The starting design was a nanobody set against a DUF2147 domain-containing protein from Alphaproteobacteria, with its CDR3 lying along the target's strands.

Target: MTASAAATDVFGVWATKDGTGHVEIAPCGQSACGTVIWGEPGSGAPTDEKNPDPALRSRQIIGLRILGNFTRSPSGWVNGRIYDPKSGNTYRSEMAAQANGALHVKGCIAPMLCRTEVWRRVR

Starting nanobody: EVQLVESGGGLVQAGGSLRLSCAASGSISRYVRVGWYRQAPGKQRVVVASIGSFGDINYSNSVKGRFTISRDNAKNTVYLQMNSLKPEDTAVYYCWLRDWDGRDYWGQGTQVTVSS

In silico complex, binder last:
């Protein structure tokens, strides 16, 4: 099925758009989850200090789950969440592997208020 | 740059209620998170309540069950209903928005004083 091929295309380790972070995307139950596994030294704070919940601000960014709660679809993974520790914001998310090997990671706060980032496969 | 104007602060007896309002000069639906912080004399500014673009709401433990945050996108207004007020709630209350890029915007603050 096209959806199954697209779902497996998102798994692996991806560099974020500016190259300063690596995110490992792997299956988690019926969803896909992404965990920060590397951050470029000096590119940002090591802790989750921008989080709107003060109780979470001391947690380490490396090891942090930032992608989750996705539903499979024919075009990729939809209705998920992405958390950006640099802004402290969570966005509604979709992700889809592209024919050229890139990963499109879309974040939204409303249907017409979306931005898409391009992540590059590391492995 | 968005402007934020708080109103509804004042002096109230313990056990009383106040409703704070925050009028924004632009559409609050464009912001990822909106809410209220407070700062008591000599203390750090701390979160009281916030509401995200998904409708998810966070309250500090000290106000859960007593305070209710709400928003009216059509009026570009954020509210904080404060019930069962205690002297410990005495502070300057600040309206707060966070944009897509994580920049924070603050109102000038409104004083809430709870007498015993």
């Amino acid at each position: 099925m096209t959806a199954s091929a697209a779902a497996t295309d998102v798994f692996g380790v991806w560099a974020t758009k500016d190259g300063t972070g690596h995110v490992e995307i792997a299956p988690c139950g019926q969803s896909a989850c992404g965990t920060v596994i590397w951050g470029e030294p000096g590119s940002g704070a090591p802790t989750d200090e921008k989080n709107p919940d003060p109780a979470l601000r001391s947690r380490q960014i490396i090891g942090l789950r930032i992608l989750g709660n996705f539903t499979r679809s024919p075009s990729g993974w939809v209705n998920g969440r992405i958390y950006d520790p640099k802004s402290g914001n969570t966005y509604r998310s979709e992700m889809a592997a592209q024919a050229n090997g890139a990963l499109h990671v879309k974040g939204c706060i409303a249907p017409m208020l979306c931005r898409t980032e391009v992540w590059r496969r590391v492995r | 740059e968005v402007q934020l104007v708080e109103s509804g602060g004042g002096l109230v007896q313990a056990g009383g209620s106040l409703r704070l309002s925050c009028a924004a000069s632009g559409s609050i639906s464009r912001y990822v998170r909106v809410g209220w912080y407070r700062q008591a004399p000599g203390k750090q500014r701390v979160v009281v309540a916030s509401i995200g673009s998904f409708g998810d709401i966070n309250y500090s433990n000290s106000v859960k069950g007593r305070f209710t945050i709400s928003r009216d996108n059509a009026k570009n207004t954020v509210y904080l209903q404060m019930n069962s007020l205690k002297p410990e709630d005495t502070a300057v209350y600040y309206c707060w928005l966070r944009d897509w890029d994580g920049r924070d915007y603050w109102g000038q603050g409104t004083q809430v004083t709870v007498s015993s």

Residues are numbered sequentially along each chain, without an antibody scheme. All structures and outcomes here came from prediction, and none was measured.

In CDR3, the backbones of D99 and W100 hydrogen-bonded to target N89, and W100 also to Y91. The W100 indole packed against target Y91, G107, C108, I109, C114 and R115. Beside it, binder D101 formed a salt bridge with target R115, and binder R98 bonded to the backbone of target K50 and S87. Further out, binder V32 and S53 met target I109, F54 rested on R81, Y91 and R92, and R33 and V47 touched P52 and P54, respectively.

## Mutant 1: R98K and D101S

With these CDR3 swaps, predicted binding was far weaker. The mutant could not be placed reliably. Lysine offers fewer hydrogen-bonding groups than arginine to the target's K50 and S87 backbone, and serine has no charge to pair with R115. Either could have been responsible.

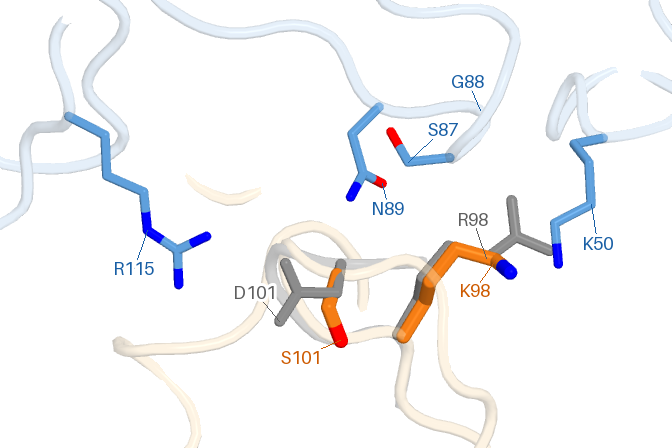
R98K and D101S laid onto the earlier pose near target K50, S87 and R115, with old side chains gray, new ones orange and target residues blue. The close-ups each come from a single predicted structure, whose polar contacts are dashed; only those that persist from model to model count as bonds in the text.

## Mutant 2: R30I and S50N

The calculation favored this pair, which became the running best. In CDR1, R30 had only grazed target I109 and L113, whereas isoleucine packed on L113, a natural hydrophobic partner. In CDR2, S50 had no consistent contact, but the longer asparagine hydrogen-bonded to the target's P52 backbone. Both plausibly contributed.

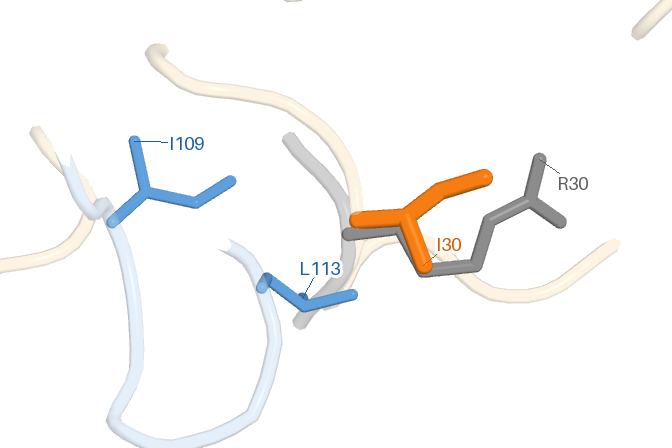
R30I beside target I109 and L113.

## Mutant 3: N58G and W100N

These swaps were expected to hurt badly. No dependable pose emerged. Glycine removed the CDR2 side chain that had leaned on target D53, while a small, polar asparagine replaced the indole spanning Y91, I109 and their neighbors. I suspect the indole mattered more, though the pair could not show that.

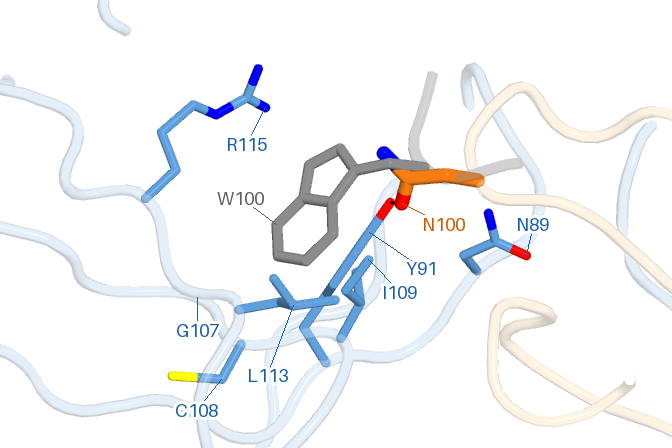
W100N among target Y91, I109, L113 and R115.

## Mutant 4: R33Q and S53I

Predicted binding was stronger, and both swaps were carried forward. In CDR1, position 33 traded packing on target P52 for hydrogen bonds to N89 and the G88 backbone. In CDR2, S53 had by now only brushed target I109; isoleucine packed on both I109 and Y91, probably suiting that nonpolar surface better. Binder F54 also regained target R81.

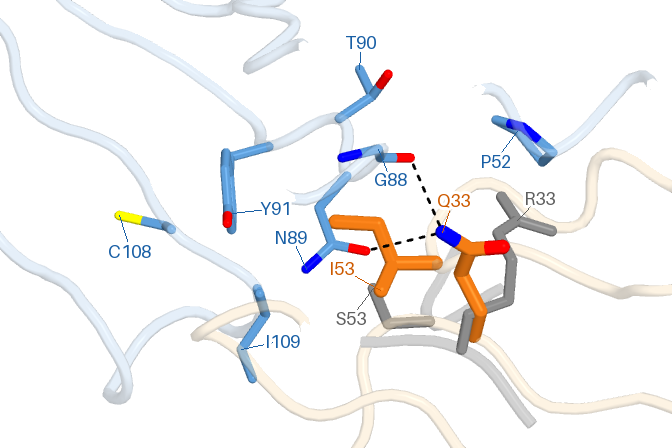
S53I and R33Q near target G88, N89, Y91 and I109.

## Mutant 5: R98K and D99L

The calculation strongly disfavored this CDR3 pair. It gave no trustworthy pose. Lysine again replaced the arginine that held the target's K50 and S87 backbone. D99 had bonded to target N89 through its main chain, which leucine retains, so any cost there may have involved loop shape.

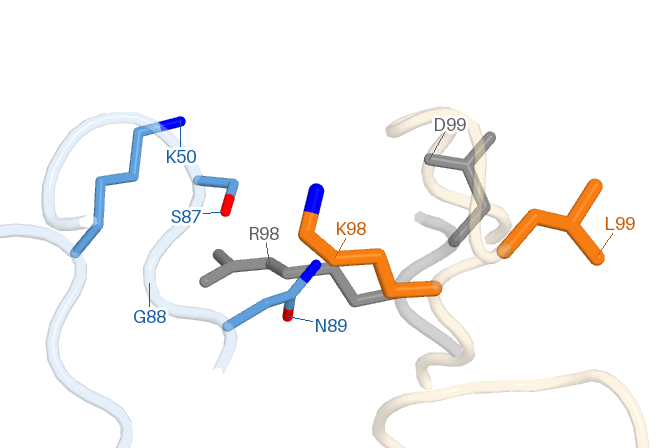
R98K and D99L laid onto the earlier pose near target K50, S87 and N89.

## Mutant 6: I53R and N58Y

Two CDR2 swaps left predicted binding much weaker. R53 kept packing on target I109 and bonded to its backbone, but lost Y91. Position 58 shifted from target P52 and D53 to D53 and P54, and binder Q33 picked up P52. A charge beside I109 or a bulky ring at 58 may have been costly, but the contacts did not settle it.

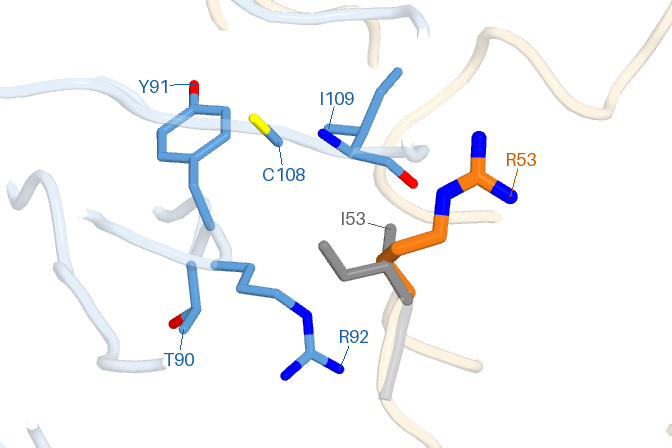
I53R near target Y91, R92 and I109.

## Mutant 7: Q33W

This single swap was expected to help, and it joined the running best. Tryptophan gave up glutamine's bonds to target G88 and N89 and packed on P52. Binder F54 gained target I109 but left R81 and T90, while I53 lost Y91. Aromatic rings often sit well on proline, which may have outweighed those losses.

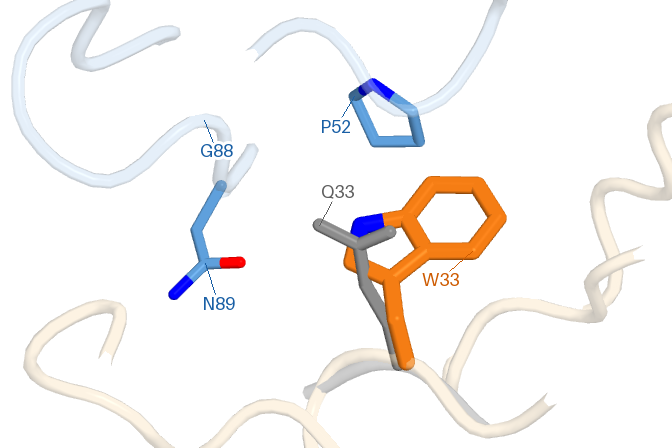
Q33W beside target P52, G88 and N89.

## Mutant 8: N50F and W100V

Predicted binding became far weaker. V100 kept the backbone bonds to target N89 and Y91, but the broad indole packing shrank to I109. F50 packed on target P52 instead of bonding to it. The D101 bridge to target R115 and the N58 contact with D53 disappeared. New hydrogen bonds, from binder W33 to G88 and N89 and from framework Y37 to P52, evidently did not compensate.

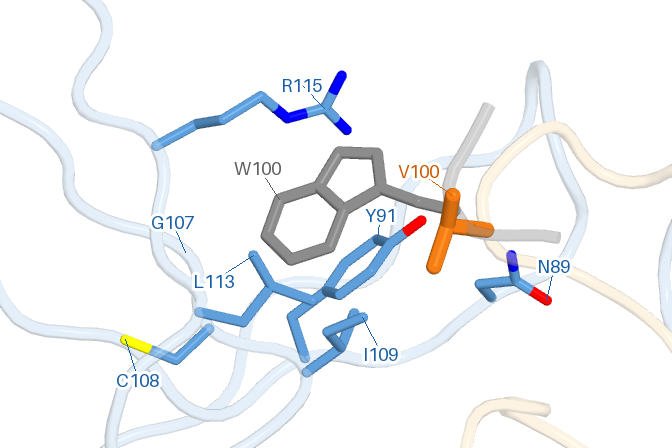
W100V among target Y91, I109, L113 and R115.

## Mutant 9: G102H

On its own, this CDR3 swap was heavily disfavored by the calculation. The nanobody no longer docked convincingly. G102 had only skimmed target S87 and N89, so little direct contact was at stake. Perhaps the loop needed glycine's backbone freedom, or had no room for a ring.

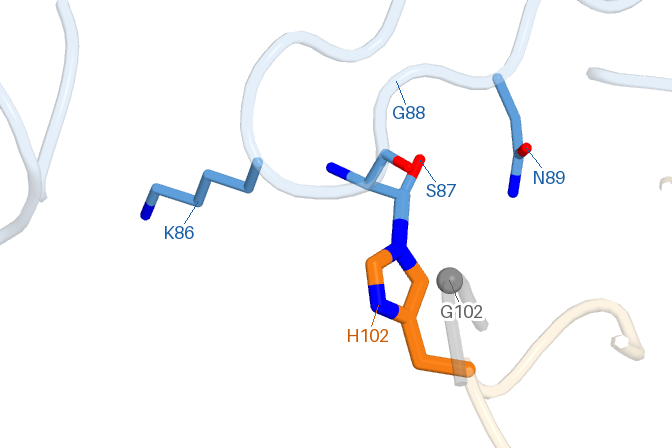
G102H near target S87, G88 and N89.

## Mutant 10: W33R and I53V

Predicted binding was about the same, so the running best stood. Arginine packed on target P52 as tryptophan had, presumably through its long aliphatic stem and flat tip. Valine kept isoleucine's contact with target I109.

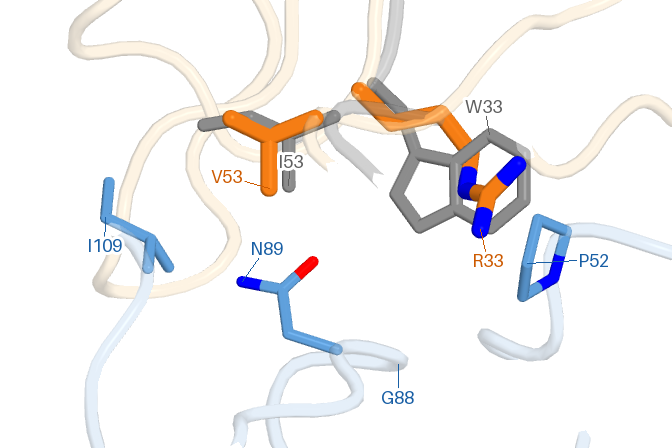
W33R and I53V near target P52 and I109.

## Mutant 11: V32Y and R98F

Together these swaps were expected to hurt considerably. The pose became uncertain. In CDR1, V32 had fitted against target N89 and I109, where tyrosine may have been too large. Phenylalanine at 98 could not supply arginine's side-chain bonds to the target's K50 and S87 backbone.

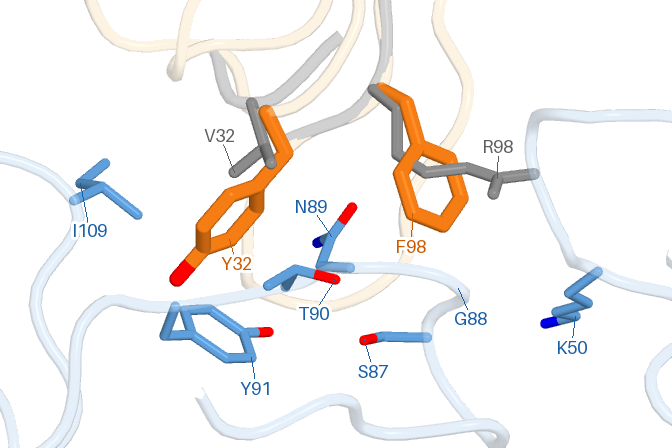
V32Y and R98F laid onto the earlier pose near target K50, S87, N89 and I109.

## Mutant 12: W33Y and D101Q

Here predicted binding was much weaker. No reliable complex formed in the model. Tyrosine put a smaller ring where tryptophan had met target P52, and neutral glutamine removed the charge opposite R115. Their effects could not be separated.

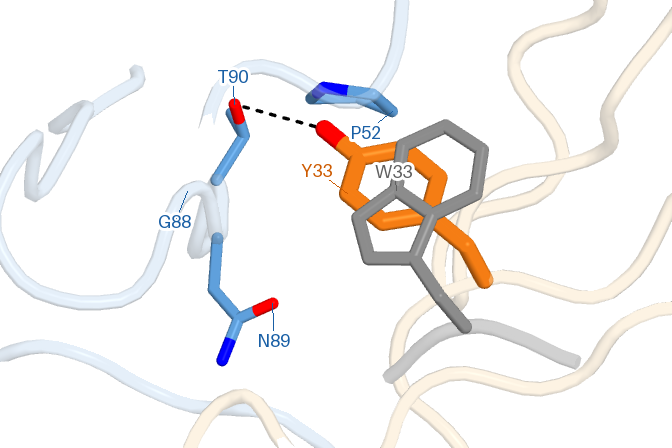
W33Y near target P52, G88 and N89.

## Mutant 13: D99F and G102V

The calculation disfavored these swaps by a wide margin. It found no credible pose. Both added hydrophobic bulk to CDR3, where D99 had bonded to target N89 and G102 had passed close to S87 and N89. Valine's poor showing would fit a need for glycine, though D99F may also have mattered.

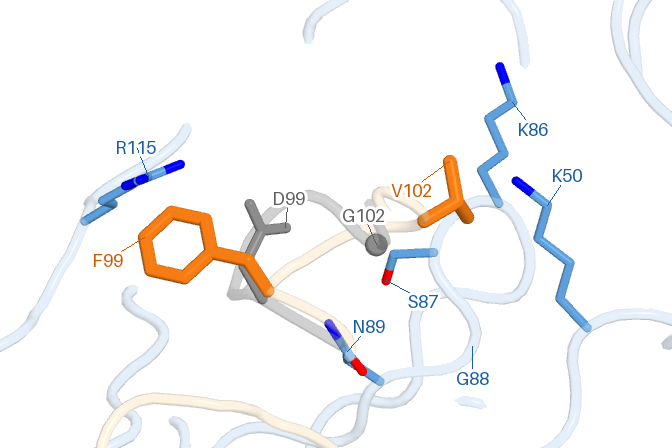
G102V and D99F laid onto the earlier pose near target S87, N89 and R115.

## Mutant 14: I53M and D101S

This combination was expected to hurt greatly. Methionine still packed on target I109, although binder F54 lost that contact. S101 gave up the R115 salt bridge and only grazed target S87 and N89. The missing charge was the likelier cause, since every mutant lacking D101 had fared poorly, but it was never changed alone.

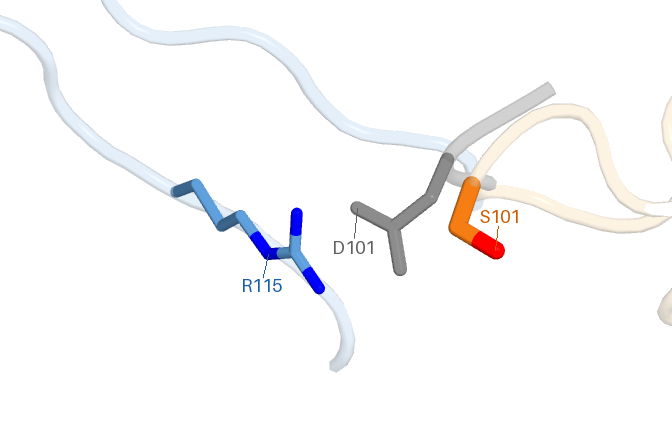
D101S opposite target R115.

## Mutant 15: W33F

Phenylalanine at 33 made predicted binding far weaker. It packed on target P52 just as tryptophan had, so the contacts did not explain the drop. Since arginine had been tolerated in mutant 10, reach or a side-chain hydrogen-bond donor may have mattered more than aromaticity.

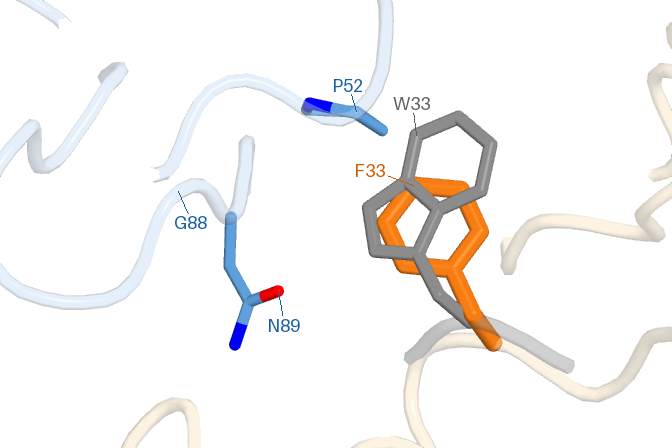
W33F beside target P52, G88 and N89.

## Mutant 16: N58I

The calculation was essentially indifferent to this CDR2 swap, and it was not kept. Isoleucine retained target D53 and added P52, while binder Y37 gained a hydrogen bond to target R57. Extra contacts here brought no evident benefit.

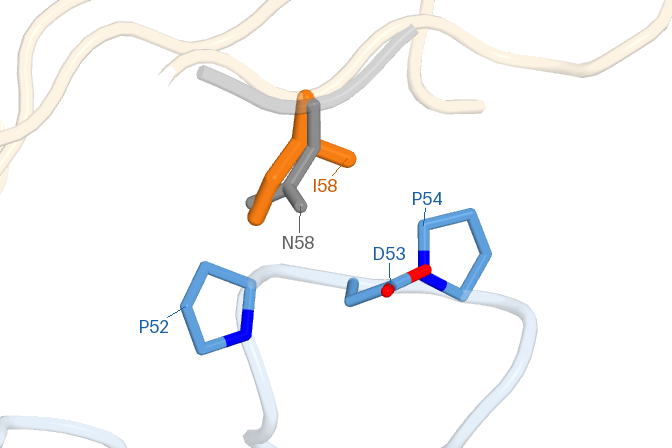
N58I beside target P52, D53 and P54.

## Mutant 17: I53V

Predicted binding hardly changed, and isoleucine stayed. Valine packed on target I109 too, suggesting that either branched side chain sufficed. This also implied that W33R had been roughly neutral in mutant 10.

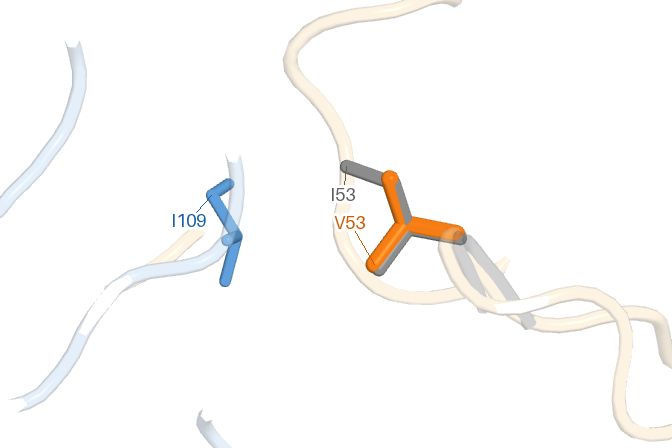
I53V against target I109.

## What the predictions favored

The best design was mutant 7, carrying R30I, R33W, S50N and S53I. It had a confidently modelled interface and far stronger predicted binding than the start.

Final nanobody: EVQLVESGGGLVQAGGSLRLSCAASGSISIYVWVGWYRQAPGKQRVVVANIGIFGDINYSNSVKGRFTISRDNAKNTVYLQMNSLKPEDTAVYYCWLRDWDGRDYWGQGTQVTVSS

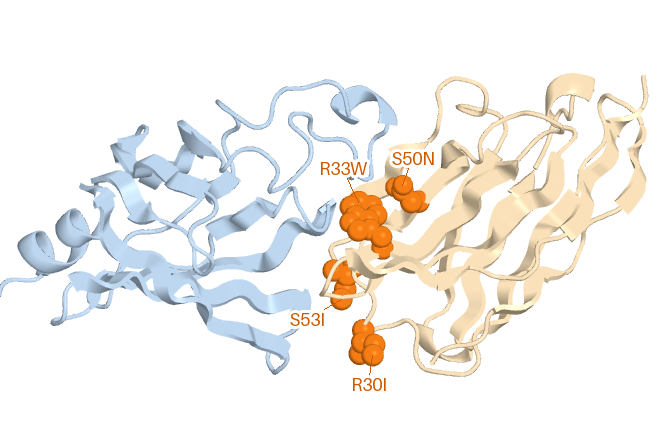
The final complex, with the target pale blue, the binder pale orange and side chains that differ from the start as orange spheres.

The predictions favored keeping CDR3 intact: R98 bonded to the target's K50 and S87 backbone, D99 and W100 paired with the N89–Y91 strand, a large indole covering the patch around I109, an acid at 101 facing R115, and glycine at 102. Every mutant that touched these positions was strongly disfavored, although only G102H was tested alone.

The gains came from CDR1 and CDR2. Around target I109, the preferred designs had compact hydrophobic residues, V32 and isoleucine or valine at 53, alongside F54. At target P52, they had tryptophan or arginine at 33 for packing and asparagine at 50 for a backbone hydrogen bond. Position 58 accepted asparagine or isoleucine. The clearest swaps to avoid were phenylalanine at 33 and histidine at 102; on paired evidence, the predictions also argued against shrinking W100, replacing R98 or neutralizing D101.